Side-chain swaps in a minibinder against a Thermoprotei pseudouridine synthase

Target sequence: MKEKASIEDLVRIERIINYQYGHNLGTKLLEIGSGDIYLVKSATGRLRYMYFRDYLIAVFRASDFSVLFTIRGAQVLKELVAFPHLRVVVENKVSKFIAEGRNVFAKHVIIVDLDLRAGDEVIVVNQRDDLLAVGKLVLSPFEIFSFRRGIAVKVRRGVGVDEVSEDSR

Starting minibinder: MSERAREFLQDNPAYWEQLKAIRREAVRKFREKQAEGMTDEDVDALFEEYMRNIEEMIDEAERQ

The site on the synthase combined a hydrophobic stretch of strand (Ile110, Ile111, Val112), a helix bearing Phe142 and Phe145, and loops carrying Phe83, Leu114, Arg128 and Arg148. The 64-residue binder met it with three helices. Below, residues numbered 82 or higher belong to the target, and the rest to the binder.

All structures and binding effects here were computed, so however believable, they remain unmeasured predictions. Each variant was built on and compared with the incumbent, the best design so far.

1. The first variant combined L9E, Q10S, R23I and Y50F. Leu9 had touched target Phe145 and Ser146, while Gln10, Arg23 and Tyr50 hydrogen-bonded to the backbones of Ser146, Val112 and Ile110, respectively. The set was predicted to diminish binding sharply, with no reliable docking. Neither Ile nor Phe has a side chain that can hydrogen-bond, and Glu9 brought charge to a greasy patch, so several causes were plausible.

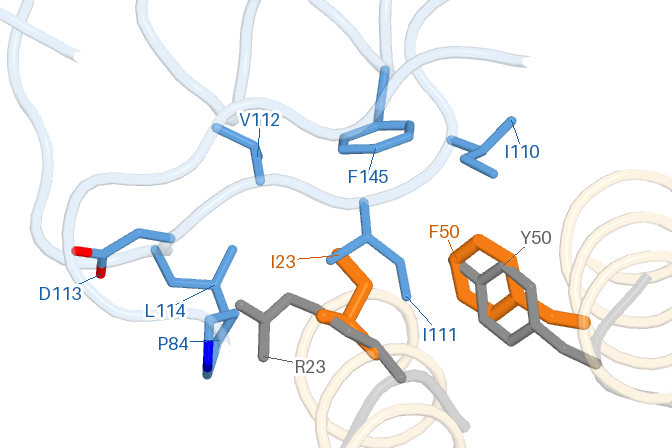
R23I and Y50F near target Ile110, Ile111, Val112 and Leu114, with old side chains gray, new ones orange and target residues blue. These views use one predicted model apiece and draw its polar contacts as dashes; only those that persist from model to model count as bonds in the text.

2. F47L changed a helix 3 residue that rested against target Ile110, Ile111 and Gln127. This variant was expected to be a much weaker binder and could not be placed confidently. Leucine is also hydrophobic, so the ring's size and flat shape probably mattered.

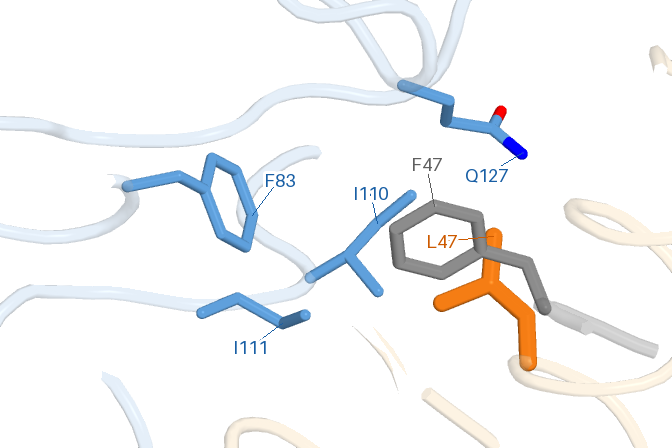
F47L beside target Phe83, Ile110, Ile111 and Gln127.

3. M51F replaced a helix 3 methionine that had no lasting target contact. The swap was predicted to boost binding, and the variant became the incumbent. Phe51 reached Ile110, likely extending the hydrophobic cover over the strand. Binder Phe30 and Gln34 also picked up contacts with target Asp129.

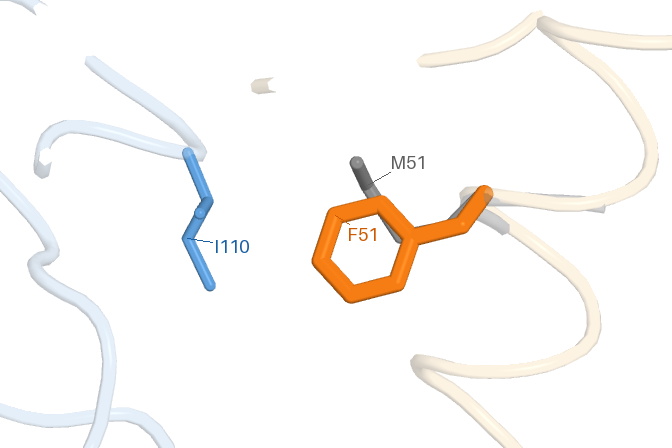
M51F beside target Ile110.

4. R31V and Q34I altered two helix 2 residues that hydrogen-bonded to the target's Phe83 backbone and Asp129, respectively. A far weaker binder was expected, with no trustworthy pose. Valine and isoleucine cannot supply those bonds and are less favorable in helices, and either effect may have contributed.

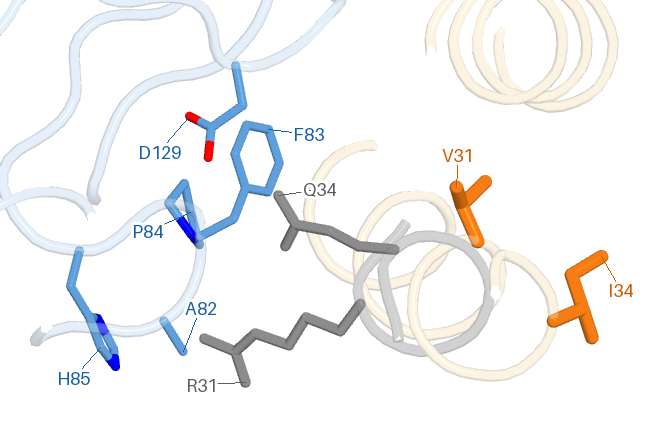
R31V and Q34I, overlaid on the incumbent's pose, near target Phe83, Pro84 and Asp129.

5. R31M and F47L changed the arginine bonded to Phe83's backbone and the ring on Ile110, Ile111 and Gln127. Together they were predicted to diminish binding greatly, leaving the pose uncertain. F47L had done as much alone, so this said little about Met31.

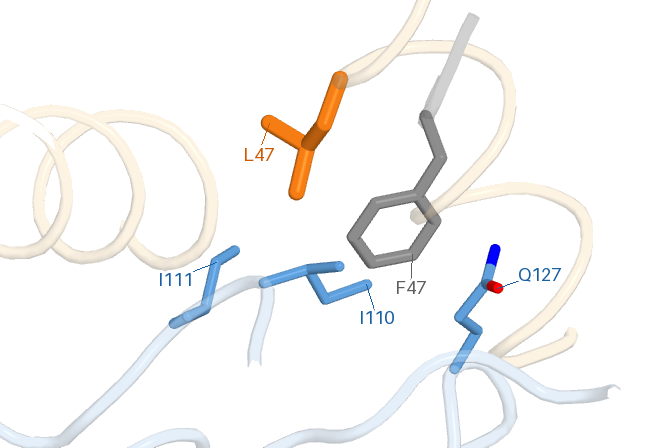
F47L, overlaid on the incumbent's pose, with target Ile110, Ile111 and Gln127.

6. R6E, Q10K, F30Y and V43L spanned all three helices. Arg6 had bonded to the backbones of Ala106, Ile144 and Phe147, Gln10 touched Ser146, Phe30 met Phe83 and Asp129, and Val43 met Gln127 and Arg128. The variant was expected to be a much weaker binder and had no convincing placement. Glu6 was one suspect, since a carboxylate cannot donate hydrogen bonds to backbone carbonyls.

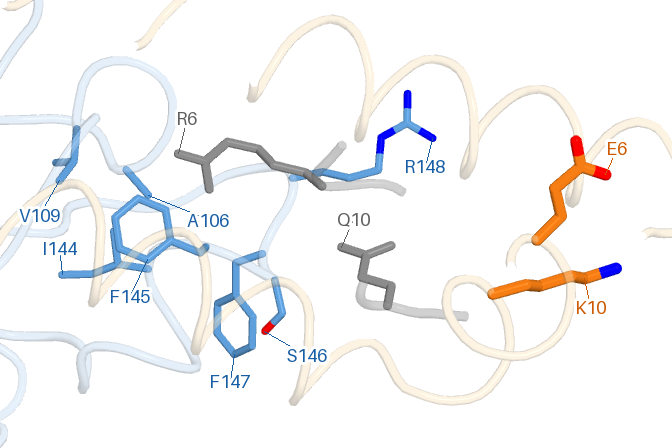
R6E and Q10K, overlaid on the incumbent's pose, near target Ala106, Ile144, Ser146 and Phe147.

7. L9Q and F47H acted on Leu9, then against Phe142, Phe145 and Ser146, and on Phe47, over the target's isoleucine pair. The pair was predicted to diminish binding severely, and no dependable complex emerged. Both swaps put polar groups on largely nonpolar surfaces, which probably outweighed histidine's keeping a ring.

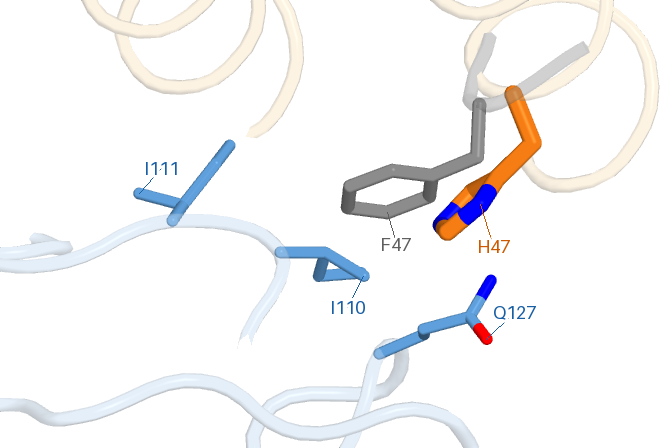
F47H, overlaid on the incumbent's pose, with target Ile110, Ile111 and Gln127.

8. F30W enlarged the ring touching Phe83 and Asp129, while F47I removed the one on Ile110, Ile111 and Gln127. The expected result was a far weaker binder, its docking unresolved. Ile47 may have fallen short as leucine did, though crowding by Trp30 was also possible.

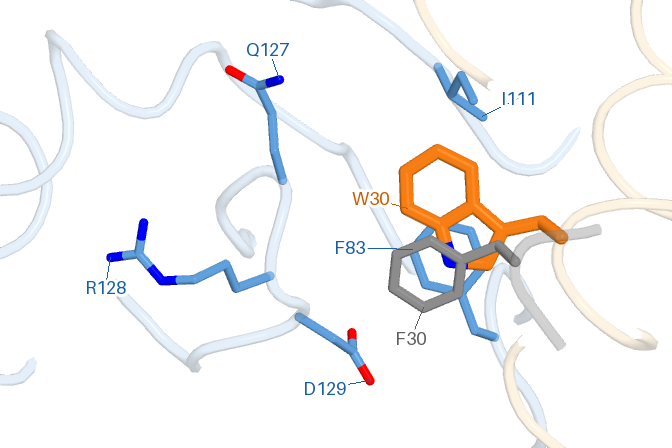
F30W among target Phe83, Ile111, Gln127 and Asp129.

9. M1F, R23H, V27F and D40N came together. Met1 had touched Phe145, Arg23 met Leu114 and bonded to Val112's backbone, Val27 touched Pro84, and Asp40 formed a salt bridge with Arg128. Predicted binding was about unchanged, so the incumbent stayed. Phe1 kept Phe145, His23 added Ile111 and Phe145, Phe27 added Ile111 and Leu114, and Asn40 hydrogen-bonded to Arg128. The extra packing may have offset losing the Val112 bond and the salt bridge.

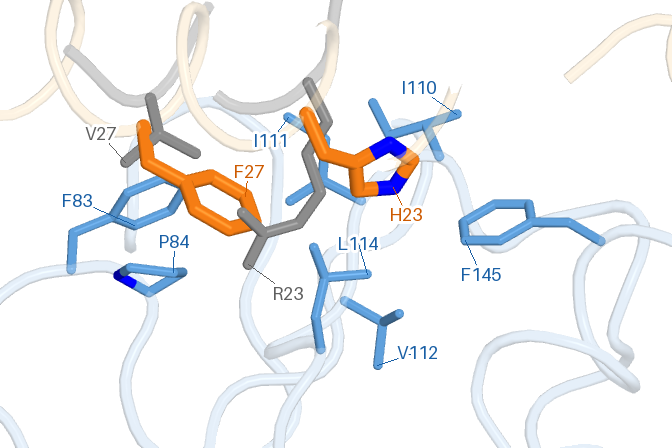
R23H and V27F near target Pro84, Ile111, Leu114 and Phe145.

10. R6W and F51L replaced the arginine bonded to three target backbone groups and the ring on Ile110. This combination was predicted to diminish binding steeply, without a credible pose. Tryptophan cannot reproduce arginine's fan of hydrogen bonds, and leucine offers less surface than phenylalanine, so either could have been responsible.

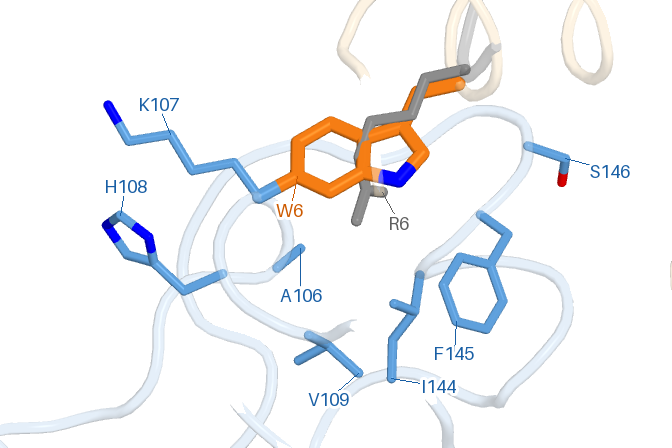
R6W near target Ala106, Lys107, Ile144 and Phe145.

11. A14G and R23Q both lay in helix 2. Ala14 had no regular target contact, while Arg23 touched Leu114 and bonded to Val112's backbone. The variant was expected to be a stronger binder and took over as incumbent. Gln23 kept both contacts and added Ile111, binder Arg24 reached Leu114, and Gly14 stayed off the target. A neutral amide may suit this greasy spot better than a charge, although the swaps were not separated.

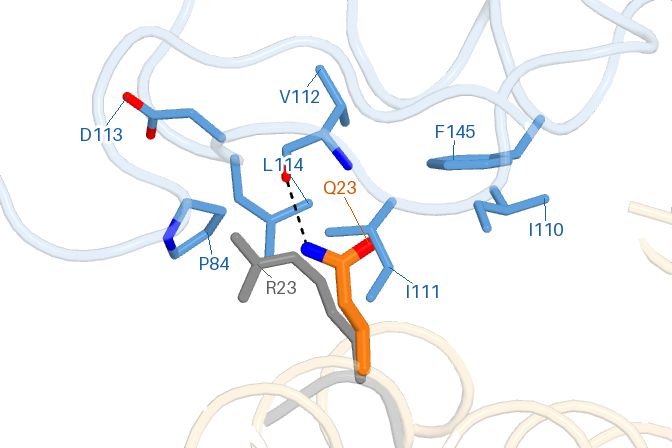
R23Q beside target Ile111, Val112 and Leu114.

12. V43A trimmed a helix 3 side chain lying against Gln127 and Arg128. It was predicted to leave binding essentially the same and was not kept. Ala43 only grazed those residues, suggesting that valine's packing there contributed little.

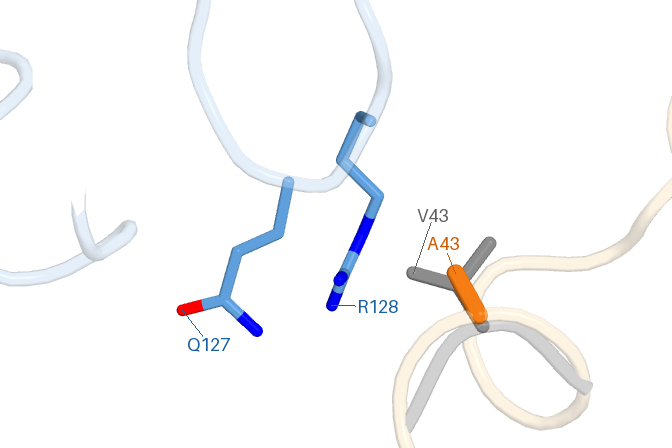
V43A beside target Gln127 and Arg128.

13. L9N changed the helix 1 leucine on Phe142, Phe145 and Ser146. A weaker binder was expected. Asn9 hydrogen-bonded to Phe145's backbone, but binder Arg6 lost three backbone bonds and came near the like-charged Arg148. One new bond apparently could not repay the lost packing and the disturbance to Arg6.

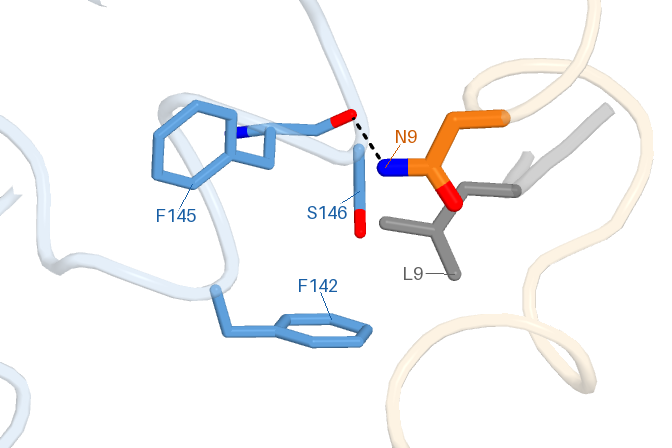
L9N beside target Phe142, Phe145 and Ser146.

14. Q10G, D11E, L19F and R24N involved Gln10, which skimmed Ser146 and Arg148; Asp11, with no steady contact; Leu19, which brushed Phe145; and Arg24, on Leu114. They were predicted to boost binding, making this variant the incumbent. Phe19 packed against Phe145 and Arg6 gained a bond to Arg148's backbone, while Gly10, Glu11 and Asn24 made little or no contact. Leu9 lost its packing, so Phe19 may have taken over covering Phe145, though no swap was tested alone.

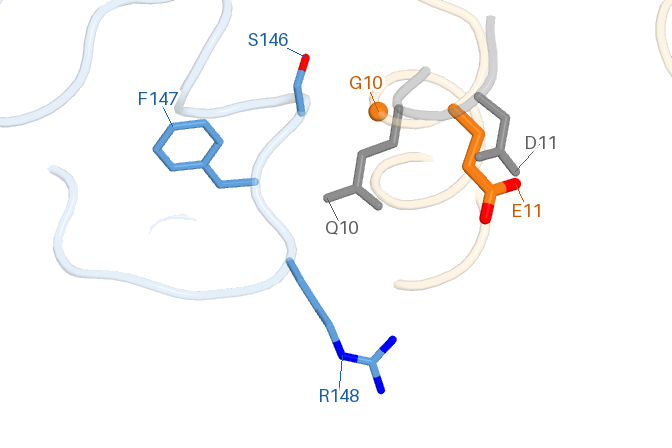
Q10G and D11E near target Ser146, Phe147 and Arg148.

15. R6M and E7D changed neighbors in helix 1. Arg6 had touched Ala106 and Lys107 and bonded to the backbones of Phe147 and Arg148, while Glu7 paired with Arg148's charge. The swaps were predicted to diminish binding. Both new residues met Arg149 instead, binder Glu3 lost its Arg148 salt bridge, and Met1 lost its backbone bonds to Lys107 and Val109. The binder's N-terminal end had probably slipped.

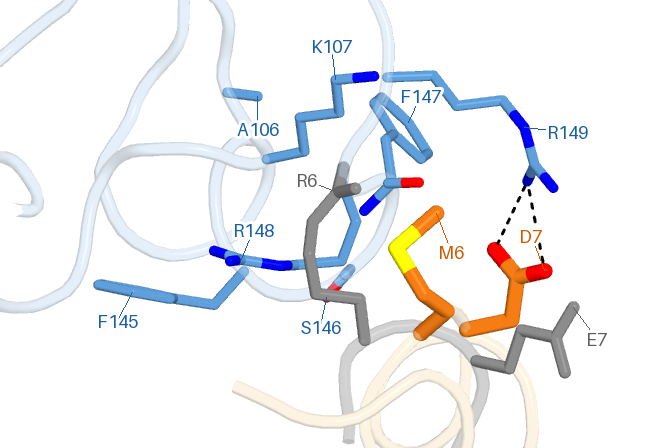
R6M and E7D near target Lys107, Phe147, Arg148 and Arg149.

16. E3N, V27M, R31M and F47M replaced Glu3, paired with Arg148; Val27, on Phe83, Pro84 and Ile111; Arg31, bonded to Phe83's backbone; and Phe47, on Ile110, Ile111 and Gln127. This variant was expected to be a much weaker binder. Met27 and Met47 kept the same neighbors, but Asn3 and Met31 lost their polar links, as did Met1. Those losses may have added to a poorer fit without the ring at 47.

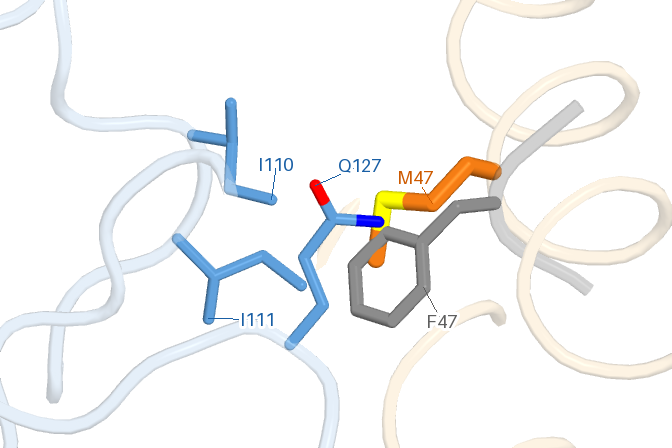
F47M against target Ile110, Ile111 and Gln127.

17. Q23D and F51Y changed the glutamine that touched Ile111 and Leu114 and bonded to Val112, and the ring on Ile110. They were predicted to diminish binding markedly. Asp23 retained only Leu114, Tyr51 still touched Ile110, and Met1 lost its backbone bonds. A short, charged side chain likely suited the hydrophobic strand poorly, though Tyr51's hydroxyl could have shared the blame.

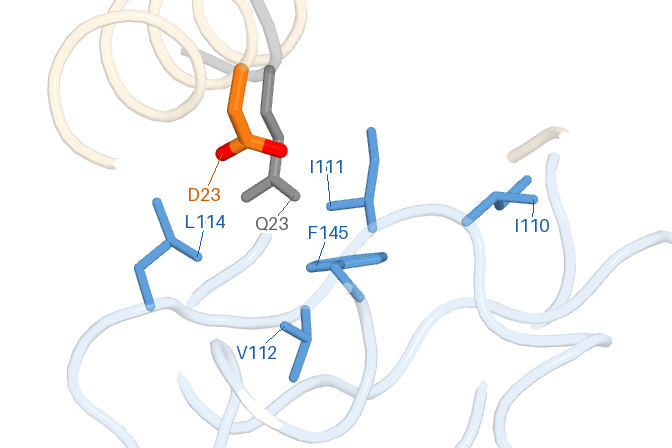
Q23D near target Ile111, Val112 and Leu114.

The best design was variant 14, expected to be a much stronger binder than the start, with a confidently modelled interface. It carried Q10G, D11E, A14G, L19F, R23Q, R24N and M51F.

Final sequence: MSERAREFLGENPGYWEQFKAIQNEAVRKFREKQAEGMTDEDVDALFEEYFRNIEEMIDEAERQ

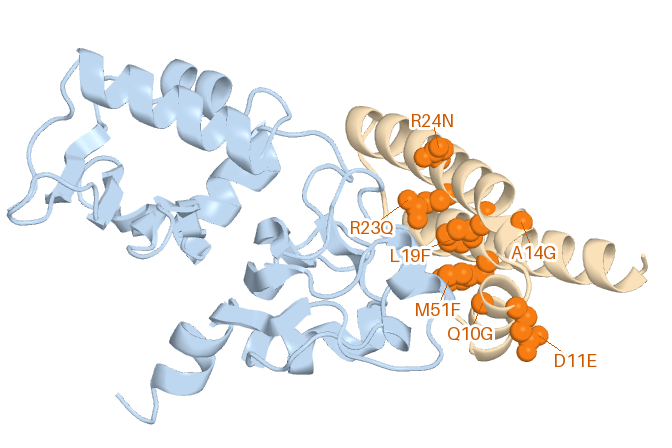
The final complex, with the target pale blue, the binder pale orange and side chains that differ from the start as orange spheres.

For this target, the predictions favored aromatic cover on the hydrophobic patches. Phe47 and Phe51 over the Ile110 region had the clearest support, each from a single swap. Phe19 covered Phe145, alongside Trp16, which was never varied. Polar contacts completed the interface: Arg6 and Gln23 bonded to target backbone, and Arg31 and Gln34 to the Phe83 and Asp129 loops, though these positions were only changed in combinations. Acidic binder residues faced Arg128 and Arg148, while position 43 tolerated alanine.

The predictions argued against replacing Phe47 with an aliphatic residue or histidine, making Leu9 polar, giving up Arg6, or putting aspartate at 23. Apart from F47L and L9N, those cautions rested on combined swaps and were less certain.